Editing a helical minibinder against a bacterial SCP2 domain

The target, an SCP2 domain-containing protein from bacteria: MTPDVIDTLITELGKSFKKGVFSAQATFYFQMGSHGATATVDGESSAFERGKTVESPDCTCQTSEEMFRKIWFEGYRPGLLDFIGGKIKTNNPLMLQQFLQAFGK

The starting design, a 79-residue minibinder: SRKLKLLEKLIKGGLSEILARFFAKKFEEYEEEEVPLEEIIKELEEYAEEAKKEGNKEKYRKFKIVYEGMKAVVEEEEQ

Structure prediction before any mutation:
Amino acid sequence: MTPDVIDTLITELGKSFKKGVFSAQATFYFQMGSHGATATVDGESSAFERGKTVESPDCTCQTSEEMFRKIWFEGYRPGLLDFIGGKIKTNNPLMLQQFLQAFGK
Amino acid sequence: SRKLKLLEKLIKGGLSEILARFFAKKFEEYEEEEVPLEEIIKELEEYAEEAKKEGNKEKYRKFKIVYEGMKAVVEEEEQ
């Protein structure tokens, strides 16, 4: 059985976190198809929780599970078409890019 | 720089500062990686036309602002 995307995220991405990319606490909500995860990061640490655990996250991101896996586990770098075309929906693409940077992506 | 020229054109065209800064940064990355900018602009134009045919006003607006801005910046440098 392949672990679901949230289990993989919690297990694998915490190992990659780069300190100092964020200077202050930031909260993220990722909706990947029917799955959701909340990330809380600052300059020293990251934490992931299944589901939406923050009422007003600083950044929201909605993608398919397939797109999320491509970006985070398969090295896909999203382009302008993905954002303008709606494959990646976010209220703050700059924060999302910073999040990717903090995890080596 | 072309990044700053594009940023100005995107804001003037009606994009939010956040989107404009993000798209200008992506443009700079394409330049640094030597991505064929003319192909990117062509794809943006094609997708804008598709959005127009679909009646998706917001998607059309974003594509149009971006490809017009990139085209203008590229053409200014070729003179």

The site is a largely hydrophobic, helical patch of the target. One stretch presents L80, L81, F83, I84 and G85, and another presents P93, L94 and the polar Q97. The loop residues R77, P78 and G79 lie at the edge. The starting binder covers this patch with its second, third and fourth helices. All structures and outcomes described here come from computational prediction, and none has been tested in the laboratory. Each round edits the current lead, the best design so far, and is compared with it.

Round 1. The edit E29->R ranks lower than the starting design. In the binder's second helix, E29 accepts a hydrogen bond from the target's Q97. Arginine cannot accept that bond, and it brings a positive charge near the target's R77. Either change could matter, but the variant cannot be placed reliably on the target, so these are inferences.

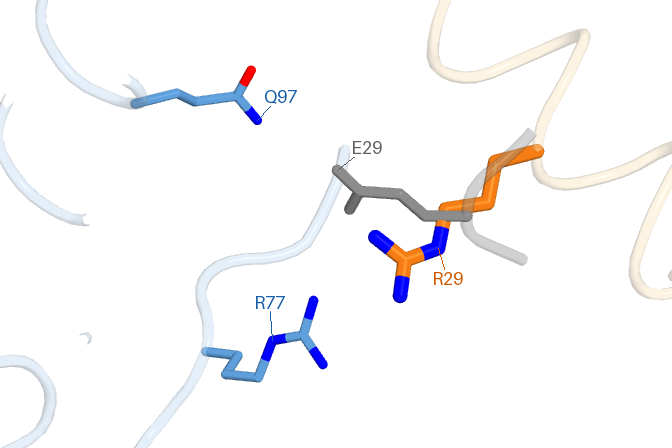
E29->R is shown with the old side chain in gray, the new one in orange, and the target's R77 and Q97 in blue. Dashes in these pictures mark polar contacts in a single prediction; some don't hold up in repeat predictions, and the text doesn't count them.

Round 2. F22->M is predicted to diminish binding. The binder's F22, also in the second helix, lies against the target's F83, P93, L94 and Q97, bridging both stretches of the site. Methionine is hydrophobic but flexible, and may be a poor substitute for a broad, flat ring. Its own contacts are uncertain.

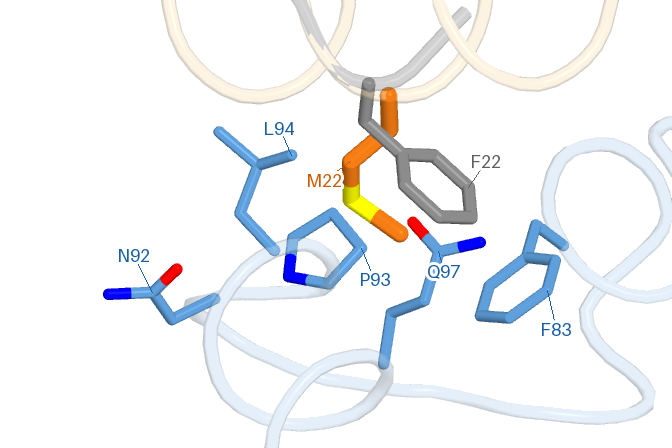
F22->M, overlaid on the earlier design's pose, is shown with the target's F83, P93, L94 and Q97.

Round 3. With F22->L and V66->G together, predicted binding is reduced. Leucine removes the ring at position 22, while glycine removes the fourth-helix side chain that touches the target's I84. Glycine also tends to destabilize helices. No dependable bound arrangement emerges, and this round cannot separate the two effects.

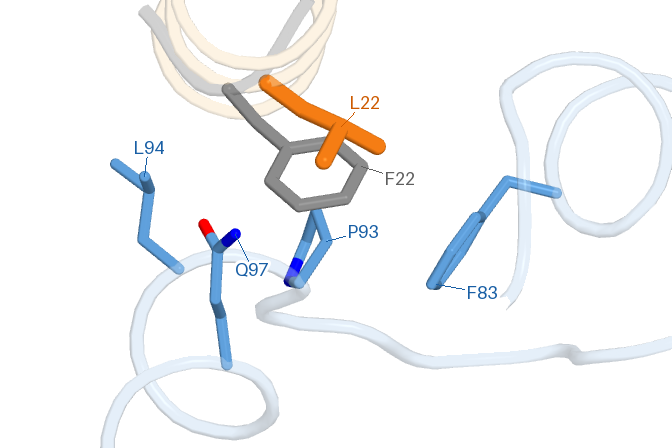
F22->L, superimposed on the earlier design's pose, appears beside the target's F83, P93, L94 and Q97.

Round 4. The pair F23->W and Y30->H ranks lower. Both positions are in the binder's second helix. F23 rests on the target's L80 and I84, while Y30 touches L80 and hydrogen-bonds to its backbone. Tryptophan might crowd the first contact, and the shorter histidine might fall short of the second, but the variant's placement is too uncertain to tell.

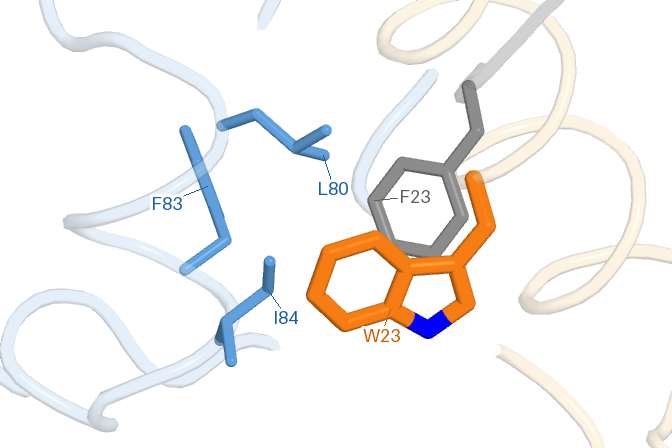
F23->W is shown with the target's L80, F83 and I84.

Round 5. Combining F22->Y with Y47->W is predicted to be harmful. Tyrosine keeps the ring at position 22 but adds a hydroxyl in mostly nonpolar surroundings. Tryptophan enlarges the third-helix residue that meets the target's L81. Either could disturb the fit, and the model does not settle on a bound position.

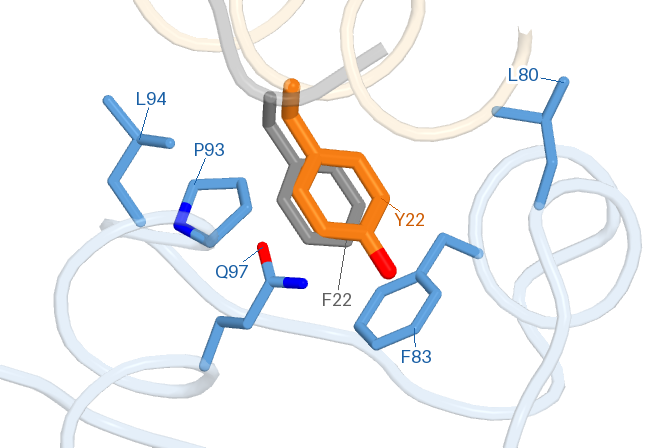
F22->Y is shown among the target's L80, F83, P93, L94 and Q97.

Round 6. Y30->W with M70->V is predicted to be deleterious. Tryptophan is still aromatic, but lacks the tyrosine hydroxyl that can bond to the target's backbone at L80. M70, in the binder's fourth helix, only grazes L80, though shortening it could affect the binder's own core. The new contacts are unresolved, and neither edit can be singled out.

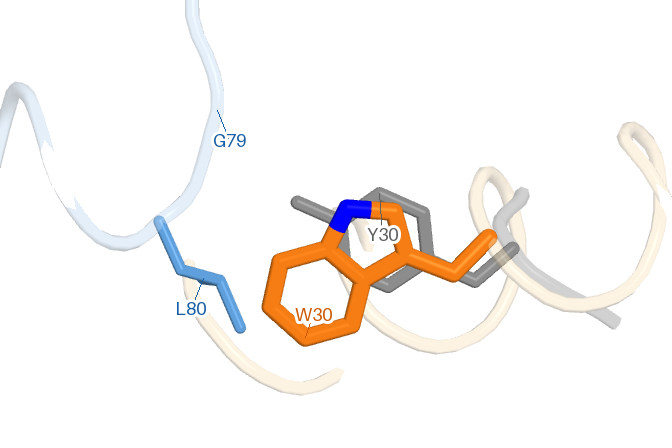
Y30->W, laid over the earlier design's pose, is shown with the target's G79 and L80.

Round 7. Two fourth-helix edits, K59->N and V66->W, are predicted to diminish binding. The binder's long K59 touches the target's G85 and hydrogen-bonds to its backbone, which asparagine may be too short to reach. Tryptophan puts a large ring where a compact valine meets I84. Both explanations are tentative, since the docking is unclear.

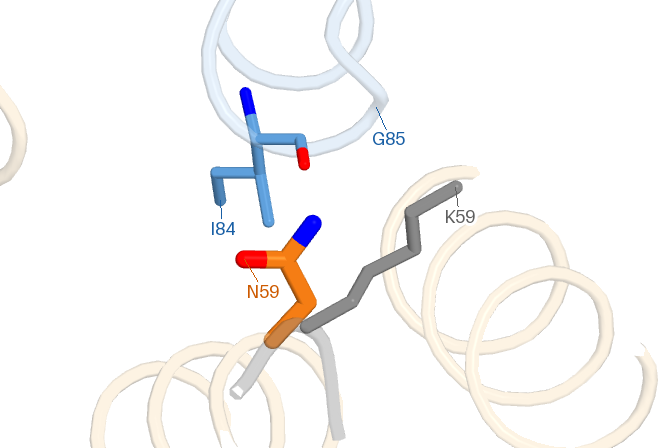
K59->N, placed on the earlier design's pose, is shown with the target's I84 and G85.

Round 8. F22->L alone ranks lower, again with no trustworthy placement. This isolates one edit from round 3 and shows that it is unfavorable even with V66 intact. Since methionine also falls short, hydrophobicity alone seems insufficient here. The shape of phenylalanine probably suits the surface between the target's F83 and P93.

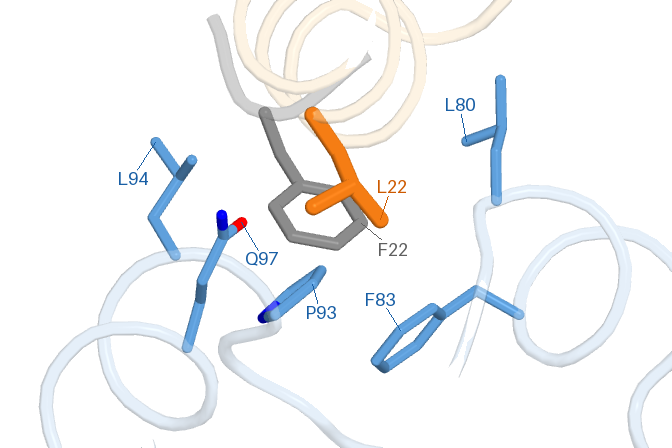
F22->L is shown with the target's L80, F83, P93, L94 and Q97.

Round 9. Predicted binding is reduced by E33->T together with F63->Y. Threonine gives up the salt bridge between the binder's second helix and the target's R77. Tyrosine adds a hydroxyl to the fourth-helix ring that covers the target's L81, I84 and G85. The resulting complex is poorly defined, leaving open which change matters.

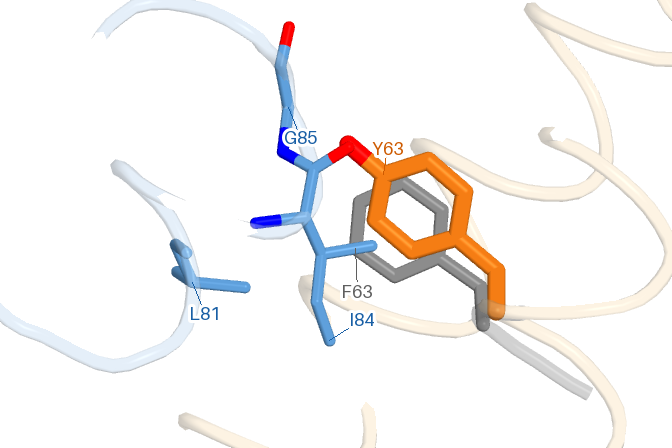
F63->Y is shown beside the target's L81, I84 and G85.

Round 10. The single edit Y30->T is predicted to be harmful. Threonine keeps a hydroxyl, but on a much shorter side chain that is less suited to a helix. Although the variant has no reliable placement, a reasonable inference is that tyrosine supplies both the reach to bond to the target's backbone and a ring to cover L80. The histidine and tryptophan results are consistent with this.

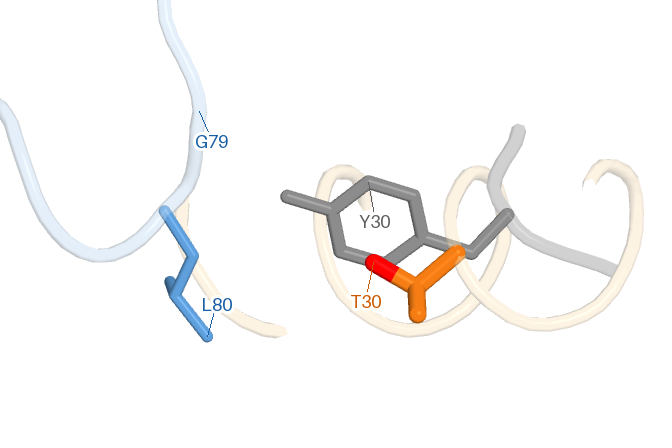
Y30->T is shown with the target's G79 and L80.

Round 11. I18->V plus F63->L ranks lower. Valine trims the second-helix residue that touches the target's P93, and leucine replaces the ring over L81, I84 and G85. Both remain hydrophobic, and with the bound arrangement in doubt, the contacts do not explain the result. The starting design is still the current lead.

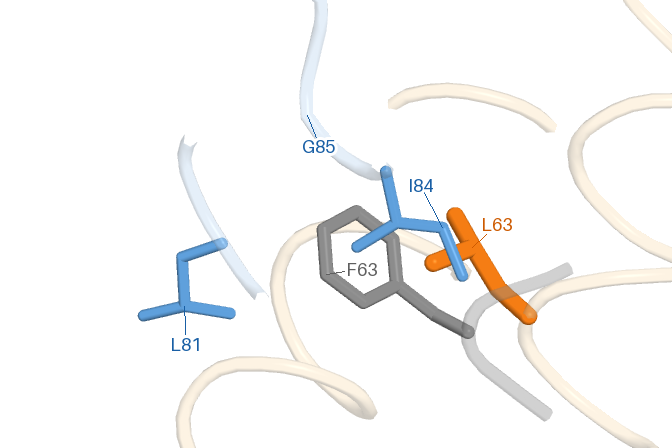
F63->L is shown with the target's L81, I84 and G85.

Round 12. L19->M is predicted to boost binding and is carried forward. In the binder's second helix, methionine touches the target's P93 just as leucine does, while elsewhere K59 loses its hydrogen bond to the backbone of G85. The longer, more flexible side chain may fit better, but the contacts offer no clear reason for the gain.

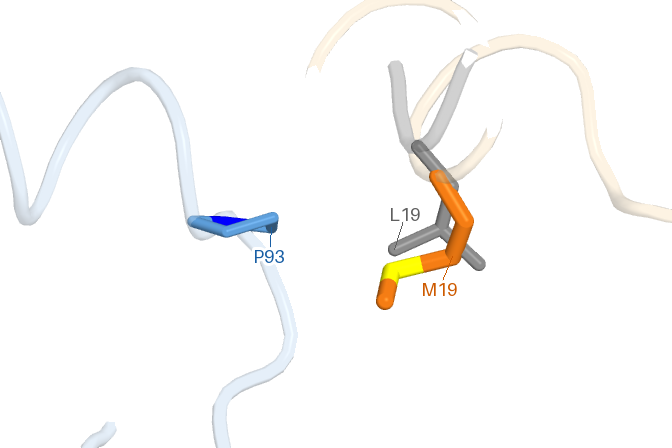
L19->M is shown next to the target's P93.

Round 13. M19->W ranks higher and gives the new current lead. Where methionine meets only the target's P93, tryptophan also reaches F83 and T90, and the binder's K59 recovers its bond to G85. Position 19 appears to have room for a large ring that covers more of the target.

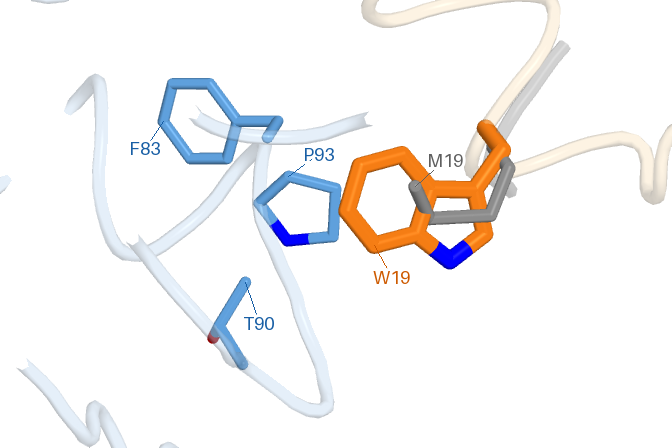
M19->W is shown with the target's F83, T90 and P93.

Round 14. E33->F with F63->I is predicted to be beneficial, and both edits are kept. F33 gives up the salt bridge to the target's R77 and makes no consistent target contact. I63 touches only I84, yet the binder's third helix gains contacts: L44 with the target's L80 and I84, and Y47 with I84. Meanwhile, the binder's K25 loses touch with Q97, and K59 with G85. The smaller residue at 63 may let the third helix settle closer, but leucine there ranks lower in round 11, with a different partner edit and background. Size alone is therefore no explanation, and neither edit can take the credit.

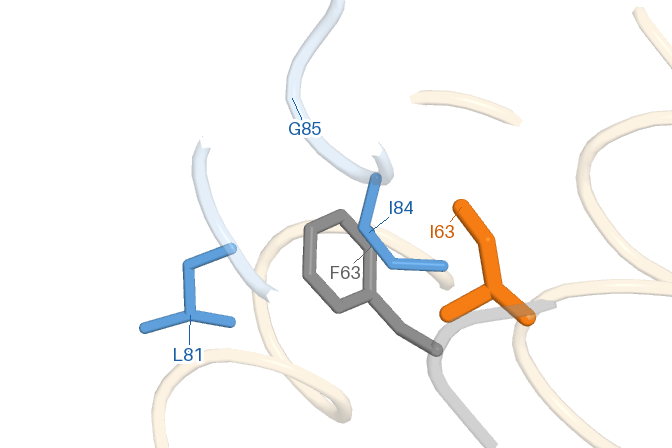
F63->I is shown with the target's L81, I84 and G85.

Round 15. With K26->R and E29->I, both in the second helix, predicted binding is improved, and the pair joins the current lead. K26 touches the target's L80 and hydrogen-bonds to the backbone of P78. R26 keeps these contacts, adds hydrogen bonds to Q97 and the backbone of K105, and lies against G79, F83 and L100. Its own backbone also bonds to that of L80. Arginine's broad, flat head can donate several hydrogen bonds, which plausibly suits this spot. E29, by now paired with the target's R77 as well as Q97, gives way to an isoleucine that simply rests on R77. Elsewhere, the binder's F23 gains F83, F27 gains L80 and K25 regains Q97, while W19 loses F83 and T90, and I18 loses N92. The new network points toward R26, but neither edit is tested alone.

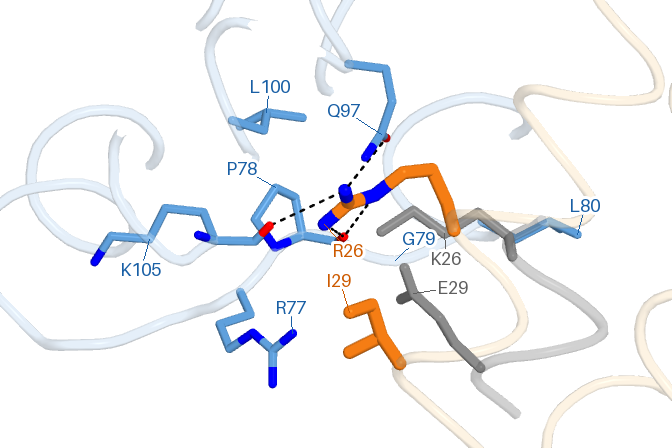
K26->R and E29->I are shown with the target's R77, P78, G79, L80, Q97, L100 and K105.

Round 16. F23->Y with F27->R ranks far lower and is discarded. In the current lead, F23 contacts the target's L80, F83 and I84, and F27, one helical turn along, contacts L80. Putting a hydroxyl and a charge against this nonpolar surface is a likely cause, though the variant cannot be positioned with confidence and the two effects are inseparable.

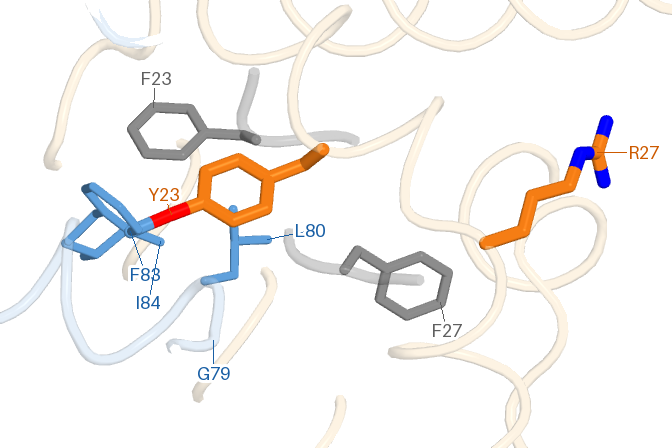
F23->Y and F27->R are shown with the target's G79, L80, F83 and I84.

The best design is the one from round 15, carrying L19->W, K26->R, E29->I, E33->F and F63->I. It ranks far higher than the starting design, and its interface is predicted with confidence.

Its sequence: SRKLKLLEKLIKGGLSEIWARFFAKRFEIYEEFEVPLEEIIKELEEYAEEAKKEGNKEKYRKIKIVYEGMKAVVEEEEQ

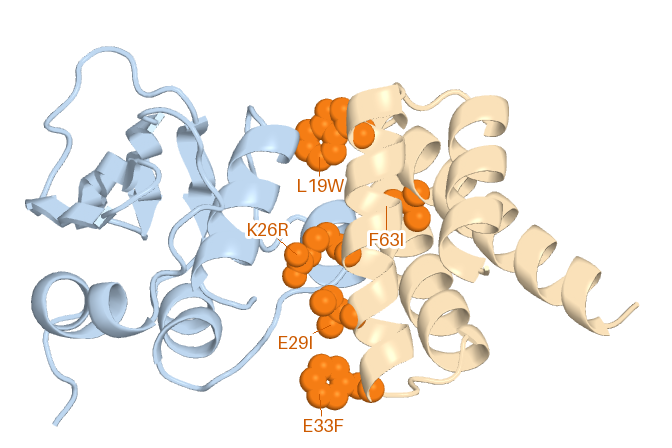
The whole final complex is shown with the target in pale blue, the binder in pale orange, and the side chains that differ from the start as orange spheres.

For this target, the predictions favor a hydrophobic face centered on the binder's second helix. They favor phenylalanine at 22 against the target's F83, P93 and Q97, and tryptophan at 19 beside P93, with F23 and F27 retained over L80. At 30 they favor tyrosine, which in the best design covers G79, L80 and L81 and bonds to the backbone of both leucines. Arginine at 26, introduced together with isoleucine at 29, links the target's backbone at P78 and K105 with Q97.

Around this center, the binder's I40, E43, L44 and Y47 surround the target's L81, the compact I63 and V66 meet I84, and K59 again bonds to the backbone of G85. The salt bridges from positions 29 and 33 appear dispensable in this design, where E32 pairs with R77 instead. The predictions argue against methionine or leucine at 22, threonine at 30 and arginine at 29. Less directly, since the evidence comes from paired edits, they also discourage polar or charged groups at 23 and 27, and glycine or a bulky ring at 66.